# Fitting a minibinder to a 2Fe-2S ferredoxin

The target is a 2Fe-2S ferredoxin from Nitriliruptoria: MTESNTHRVAGAASLAPGEVRLLELGGQRVCLARTDDDELFAVDDICSHEEESLSEGWLDGSCIECPAHNSVFDLRTGEALTLPATEPVRTYPVTTDGDDVLVTV

The starting binder has 79 residues: GRVIVYLPMKELAQRAIREFARIARARGEEMGYRAREVRLNGRVVYRVEAFLPRGLRAFLREFLENPELRRNVLRYEIQ

The two are predicted to dock like this:
Amino acid sequence: MTESNTHRVAGAASLAPGEVRLLELGGQRVCLARTDDDELFAVDDICSHEEESLSEGWLDGSCIECPAHNSVFDLRTGEALTLPATEPVRTYPVTTDGDDVLVTV
Amino acid sequence: GRVIVYLPMKELAQRAIREFARIARARGEEMGYRAREVRLNGRVVYRVEAFLPRGLRAFLREFLENPELRRNVLRYEIQ
Repeated sequence: MTESNTHRVAGAASLAPGEVRLLELGGQRVCLARTDDDELFAVDDICSHEEESLSEGWLDGSCIECPAHNSVFDLRTGEALTLPATEPVRTYPVTTDGDDVLVTV
Repeated sequence: GRVIVYLPMKELAQRAIREFARIARARGEEMGYRAREVRLNGRVVYRVEAFLPRGLRAFLREFLENPELRRNVLRYEIQ
């Protein structure tokens, strides 16, 4: 099943460089981040190692560090870059539309 | 607007992020945050900004009710 839902996040195009936000889209927790290079990324909020929130983590470049055990994830690909996490997190398409952000879950 | 706190250690800044998230969740509010290592009077410290539409003073007050964070916040601001 490849059907997905595109969610409009009102006003989120104003997310500042370096800003991270938790979104709840149709029951799915999504970590939305804008990097200092002005790129938007959306990934699963739940760390693949433990049920910890990546949106409560530390954004550095295009990577986010899980707050519990400091596993680092690449926001472009979802790849776990450091232990203890070994499995990627899912990434979601994200674009801007005027003042809003569209995230496809 | 923004509620801004400065912490002496990265681990405390991460706890501050979690506390901001807890307060926002309890209020049913979406909150963004930005965290940076910065220099304050030549000292490396950690600046955490919580982005909120309103209620900034009440939000900061609730944040500072956490004794560990209150004890360790070097400076706080509302913008």

The site on the target combines a strand around V20, the aromatic ring of W58, and the acidic residues D36, E52, E56 and E65. The binder meets it with its first helix and its second and third strands.

All structures and changes in binding described here are computed, not measured. Each step makes one or more swaps in the incumbent, the best design so far.

## The helix and the acidic patch

Step 1 is R18Y. The binder's R18 forms salt bridges with target E52 and E56 and rests against target P67. For this variant, predicted affinity declines. The tyrosine only grazes E56, and the likely cost is the loss of a positive charge beside two carboxylates.

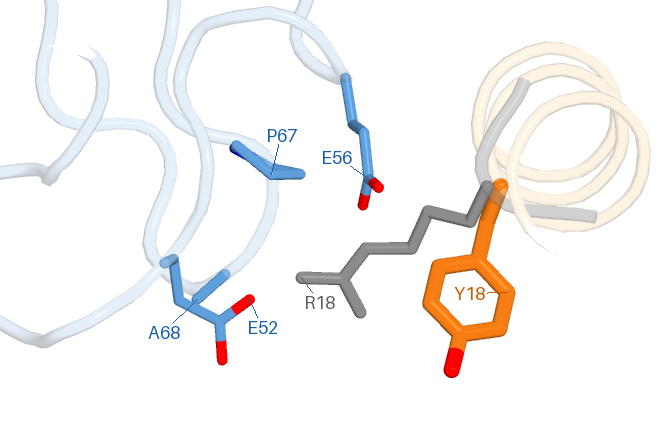
R18Y near target E52, E56 and P67, with the old side chain gray, the new one orange and target residues blue. In every panel, a dashed line is a polar contact in that particular model; the text follows the consensus of the predictions, so the two can differ.

Step 2 is K10I. This helix lysine lies against target W58 and pairs with target E65. Predicted affinity turns out far lower. No reliable bound arrangement emerges. Lysine offers both a hydrocarbon stem for the ring and a charge for the acid, and isoleucine cannot supply the charge, which may explain the loss.

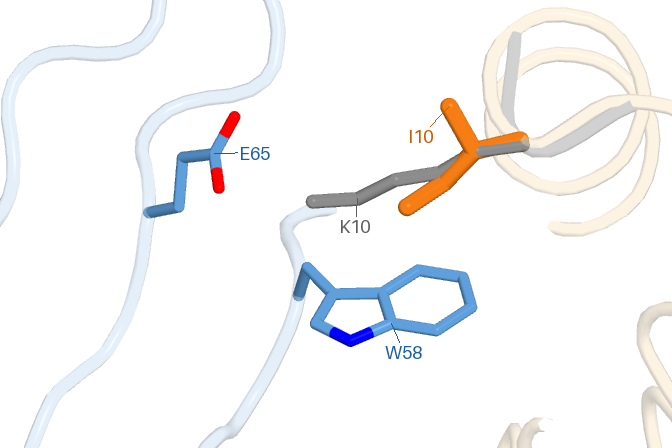
K10I laid onto the earlier pose, beside target W58 and E65.

Step 3 combines K10I, A13G and G32Q. Like K10, A13 touches target W58, while G32, on strand 2, skims target E19, V20 and R21. The binder carrying these swaps greatly underperforms the incumbent in modelled binding. Its placement is uncertain. K10I alone produces a large drop, so the other swaps cannot be judged here.

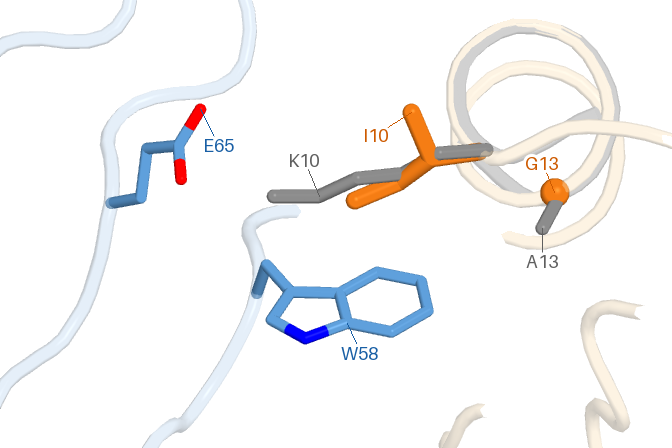
K10I and A13G laid onto the earlier pose, near target W58 and E65.

## The sheet and the neighbouring helix

Step 4 alters the binder by I17K, Y33V and F51R. I17, on the helix, contacts target E56. Y33, on strand 2, lies against target V20, S55 and E56 and hydrogen-bonds to the backbone of target V20, S55 and G57. F51, on strand 3, covers target A16 and E19. The predicted grip is greatly loosened. No dependable complex is found. Three large hydrophobic side chains change together, so the blame cannot be divided.

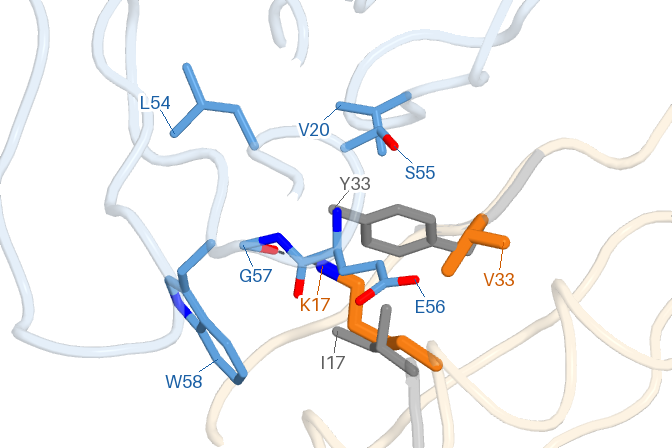
Y33V and I17K with target V20 and the stretch from L54 to W58.

Step 5 is F51L alone, replacing the ring over target A16 and E19. Predicted engagement of the target wanes sharply. The variant has no well-defined placement. Since leucine is also hydrophobic, the size or flat face of phenylalanine probably matters.

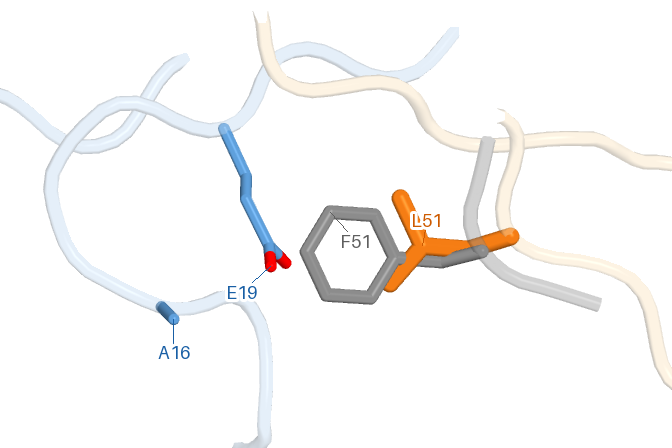
F51L beside target A16 and E19.

Step 6 is I17H, at the helix residue leaning on target E56. Set against the incumbent, the variant's computed binding is inferior. Histidine still touches E56, but binder A21 and R25 lose their contacts with that residue, and binder R18 leaves target P67. The ring may disturb how the helix sits.

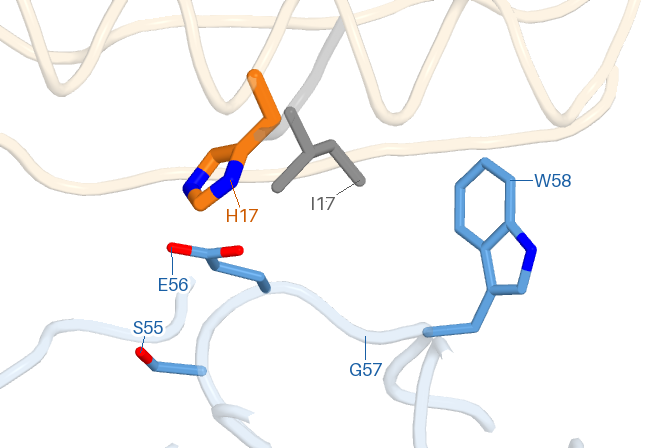
I17H beside target S55, E56, G57 and W58.

## The loop and the surroundings of target W58

Step 7 is M31V, in the loop before strand 2, where methionine only brushes target V20, R21 and L22. Predicted affinity improves, and this variant becomes the incumbent. Valine just reaches V20 and R21, while binder Y33 loses its packing against target V20 and S55 and its hydrogen bond to S55. The contacts do not explain the gain.

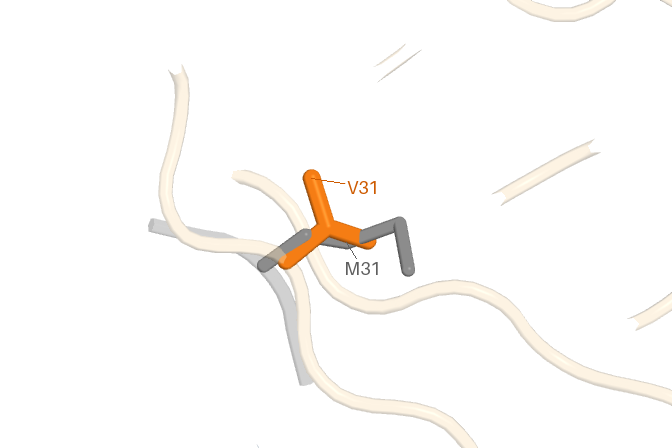
M31V, with no target residue close enough to be drawn.

Step 8 combines E30Y, A35I and R36S. In the loop, E30 grazes target L22. On strand 2, A35 touches target W58, and R36 bonds to the backbone of target P17 and pairs with target D36. Predicted affinity turns out much lower. The binder cannot be placed reliably. A lost salt bridge and crowding at W58 are both plausible causes, but neither is isolated.

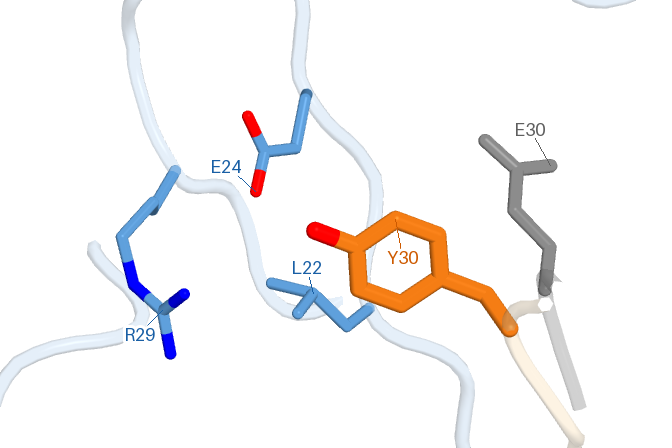
E30Y laid onto the earlier pose, near target L22, E24 and R29.

Step 9 is Y46V, at a strand 3 residue resting on target W58. This binder falls far short of the incumbent in predicted binding. Valine still reaches W58, but binder A13 and Q14 no longer do. The larger tyrosine may support the way sheet and helix meet around the tryptophan.

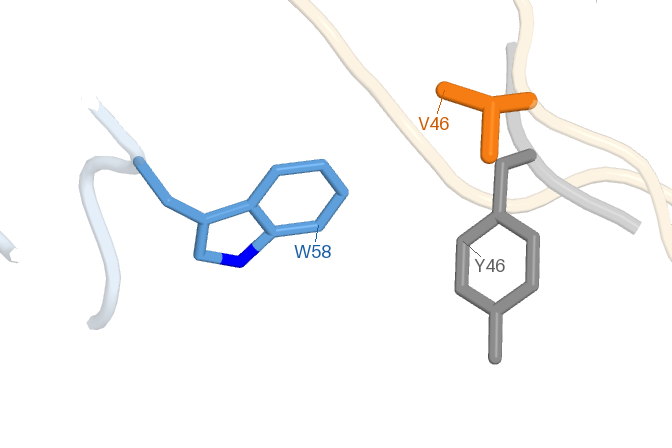
Y46V beside target W58.

Step 10 alters the binder by L12D, A21L and V31M. On the helix, L12 has no lasting target contact and A21 sits against target E56; in the loop, V31 skims target V20 and R21. The modelled grip is loosened considerably. With methionine back, Y33 regains its earlier contacts. L21 still meets E56, but binder I17 loses that contact, and binder R18 loses target E52 and P67. Extra bulk at 21 may displace the helix, although the reversal at 31 and the new charge at 12 could also contribute.

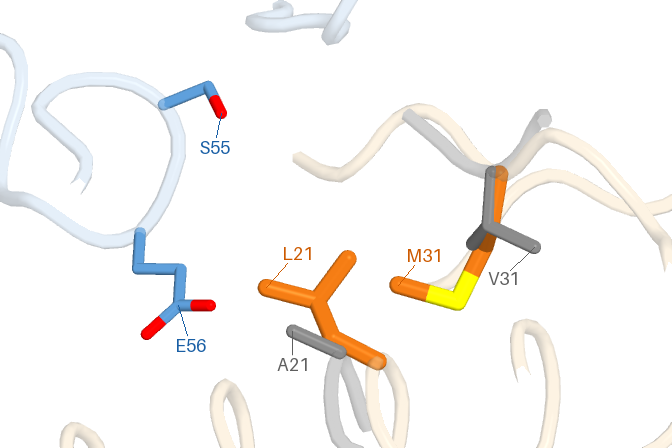
A21L and V31M, with target S55 and E56.

Step 11 is Q14Y. In the incumbent, this helix glutamine touches target W58 and hydrogen-bonds to target E65. Predicted engagement intensifies, and Q14Y is carried forward with M31V. Tyrosine keeps both interactions and also lies against target G57 and P67, while binder R18 gives up P67. The likely advantage is a ring that covers more surface while its hydroxyl can still serve as a hydrogen-bond donor.

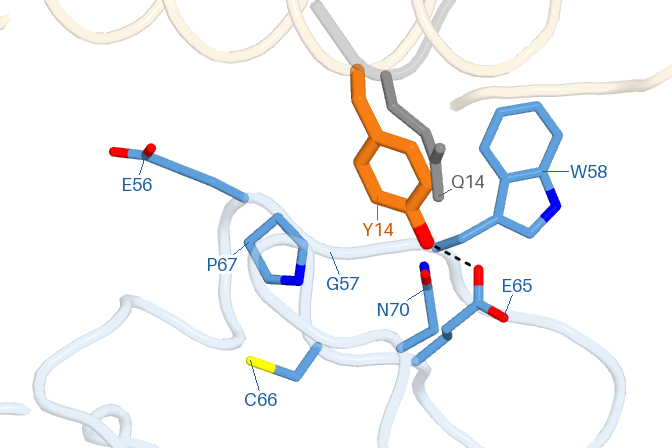
Q14Y among target G57, W58, E65 and P67.

## Strand 2 and the target backbone

Step 12 combines R34I, A35L and Y46F. R34 bonds to the backbone of target P17 and touches target G18, while A35 and Y46 both contact target W58. Against the incumbent, computed binding is far inferior. The binder sits differently: I34 meets target R21, L35 grazes target E56, and F46 has no steady partner. Lost polar groups or extra bulk at 35 could be responsible.

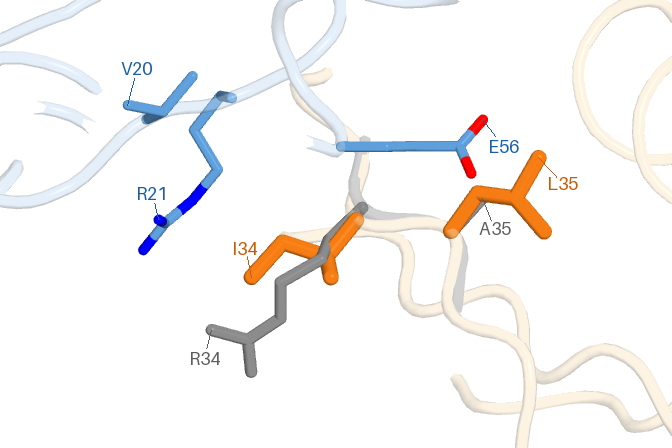
R34I and A35L near target V20, R21 and E56, with the old binder laid onto the new pose.

Step 13 combines Y33K, A35S and R57E. Y33 now makes a backbone-to-backbone hydrogen bond with target V20, A35 touches target W58, and R57, on helix 2, has no persistent target contact. Predicted affinity improves, and all three swaps enter the incumbent. K33 keeps the V20 bond and adds one to the backbone of target S55, while S35 stays against W58. Binder I17 now also reaches W58, and binder E30 settles on target L22, though close to the like charge of target E24. A closer overall fit may explain the gain, but no single swap can take the credit.

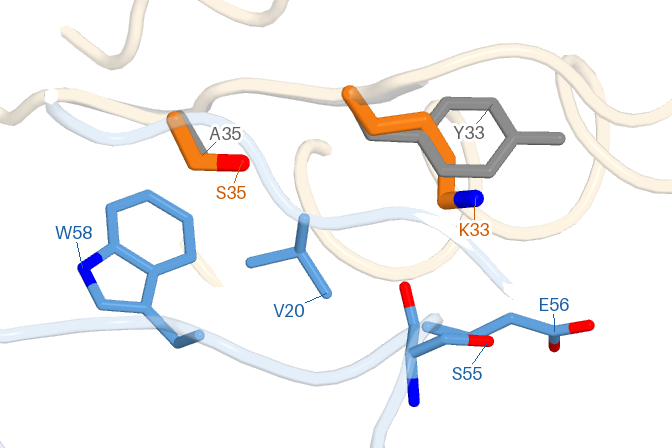
Y33K and A35S with target V20, S55, E56 and W58.

Step 14 is K33H, at the lysine bonded to the backbone of target V20 and S55. Predicted affinity turns out about unchanged, so lysine stays. Histidine keeps both bonds, adds one to target G57 and rests on V20, but the contacts just gained by binder I17 and E30 disappear. These changes may roughly cancel.

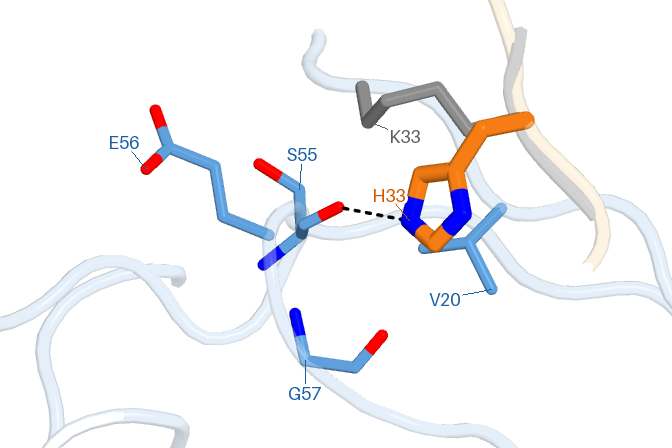
K33H beside target V20, S55, E56 and G57.

Step 15 is G32Q alone, at the glycine skimming target E19, V20 and R21. This binder greatly underperforms the incumbent in predicted binding. Glutamine contacts target L15 and R21 and hydrogen-bonds to E19, which also engages binder R2 and R34. However, binder F51 leaves target A16 and E19. A side chain here seems to disrupt packing that is worth more than the added contacts, consistent with the F51L result.

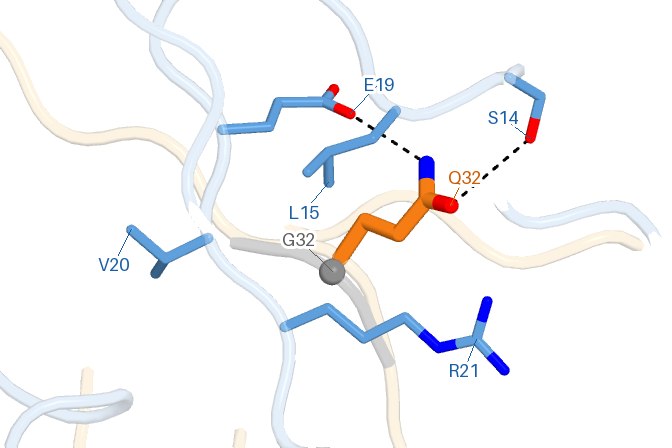
G32Q among target L15, E19, V20 and R21.

Step 16 alters strand 2 by K33W, R36T and E37W. K33 bonds to target V20 and S55, R36 holds target P17 and D36, and E37 brushes target W58. The predicted grip is greatly loosened. W33 keeps both backbone bonds, but T36 and W37 only graze W58. Binder I17 loses W58, and binder E30 leaves target L22. Removing R36 is a plausible cause, shared with step 8, but it is never tested alone.

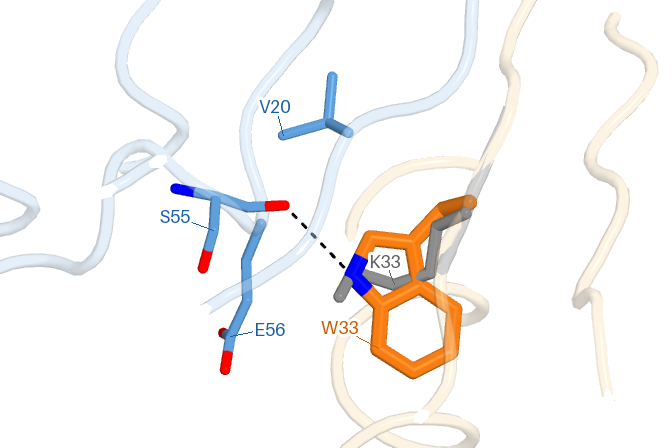
K33W beside target V20, S55 and E56.

## The whole interface

The best design carries Q14Y, M31V, Y33K, A35S and R57E. It is predicted to bind far better than the start, and its interface is modelled with confidence.

Its sequence is: GRVIVYLPMKELAYRAIREFARIARARGEEVGKRSREVRLNGRVVYRVEAFLPRGLEAFLREFLENPELRRNVLRYEIQ

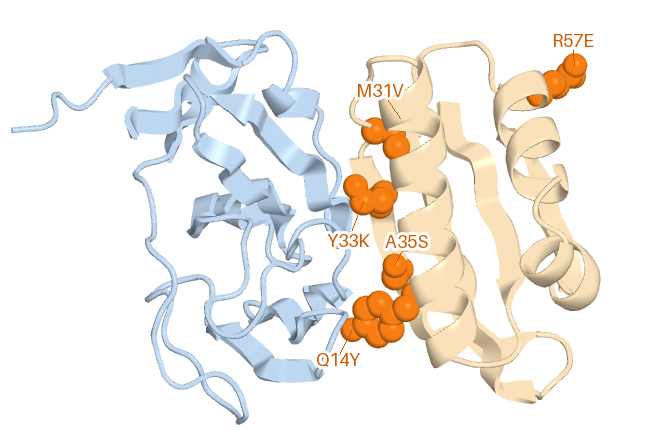
The final complex, with the target pale blue, the binder pale orange and side chains that differ from the start as orange spheres.

The predictions favor a binder that surrounds target W58 and complements the acids nearby. On the helix, that means lysine at 10 and tyrosine at 14, each combining contact with W58 and a polar interaction with target E65. Compact A13 and A21 and aliphatic I17 complete that face, while R18 and R25 pair with target E52 and E56.

On the sheet, they favor aromatic residues at 46 and 51 and glycine at 32, with valine over methionine at loop position 31. Position 33 bonds to the target backbone and accepts lysine or histidine about equally. A small residue at 35 and arginines at 34 and 36 also appear preferable, though that evidence comes only from combined swaps.

The predictions argue against removing the interface's positive charges, trading its aromatic rings for smaller aliphatic groups, or adding bulk at 32 and possibly at 21 and 35. New contacts can accompany weaker predicted binding when they displace existing ones.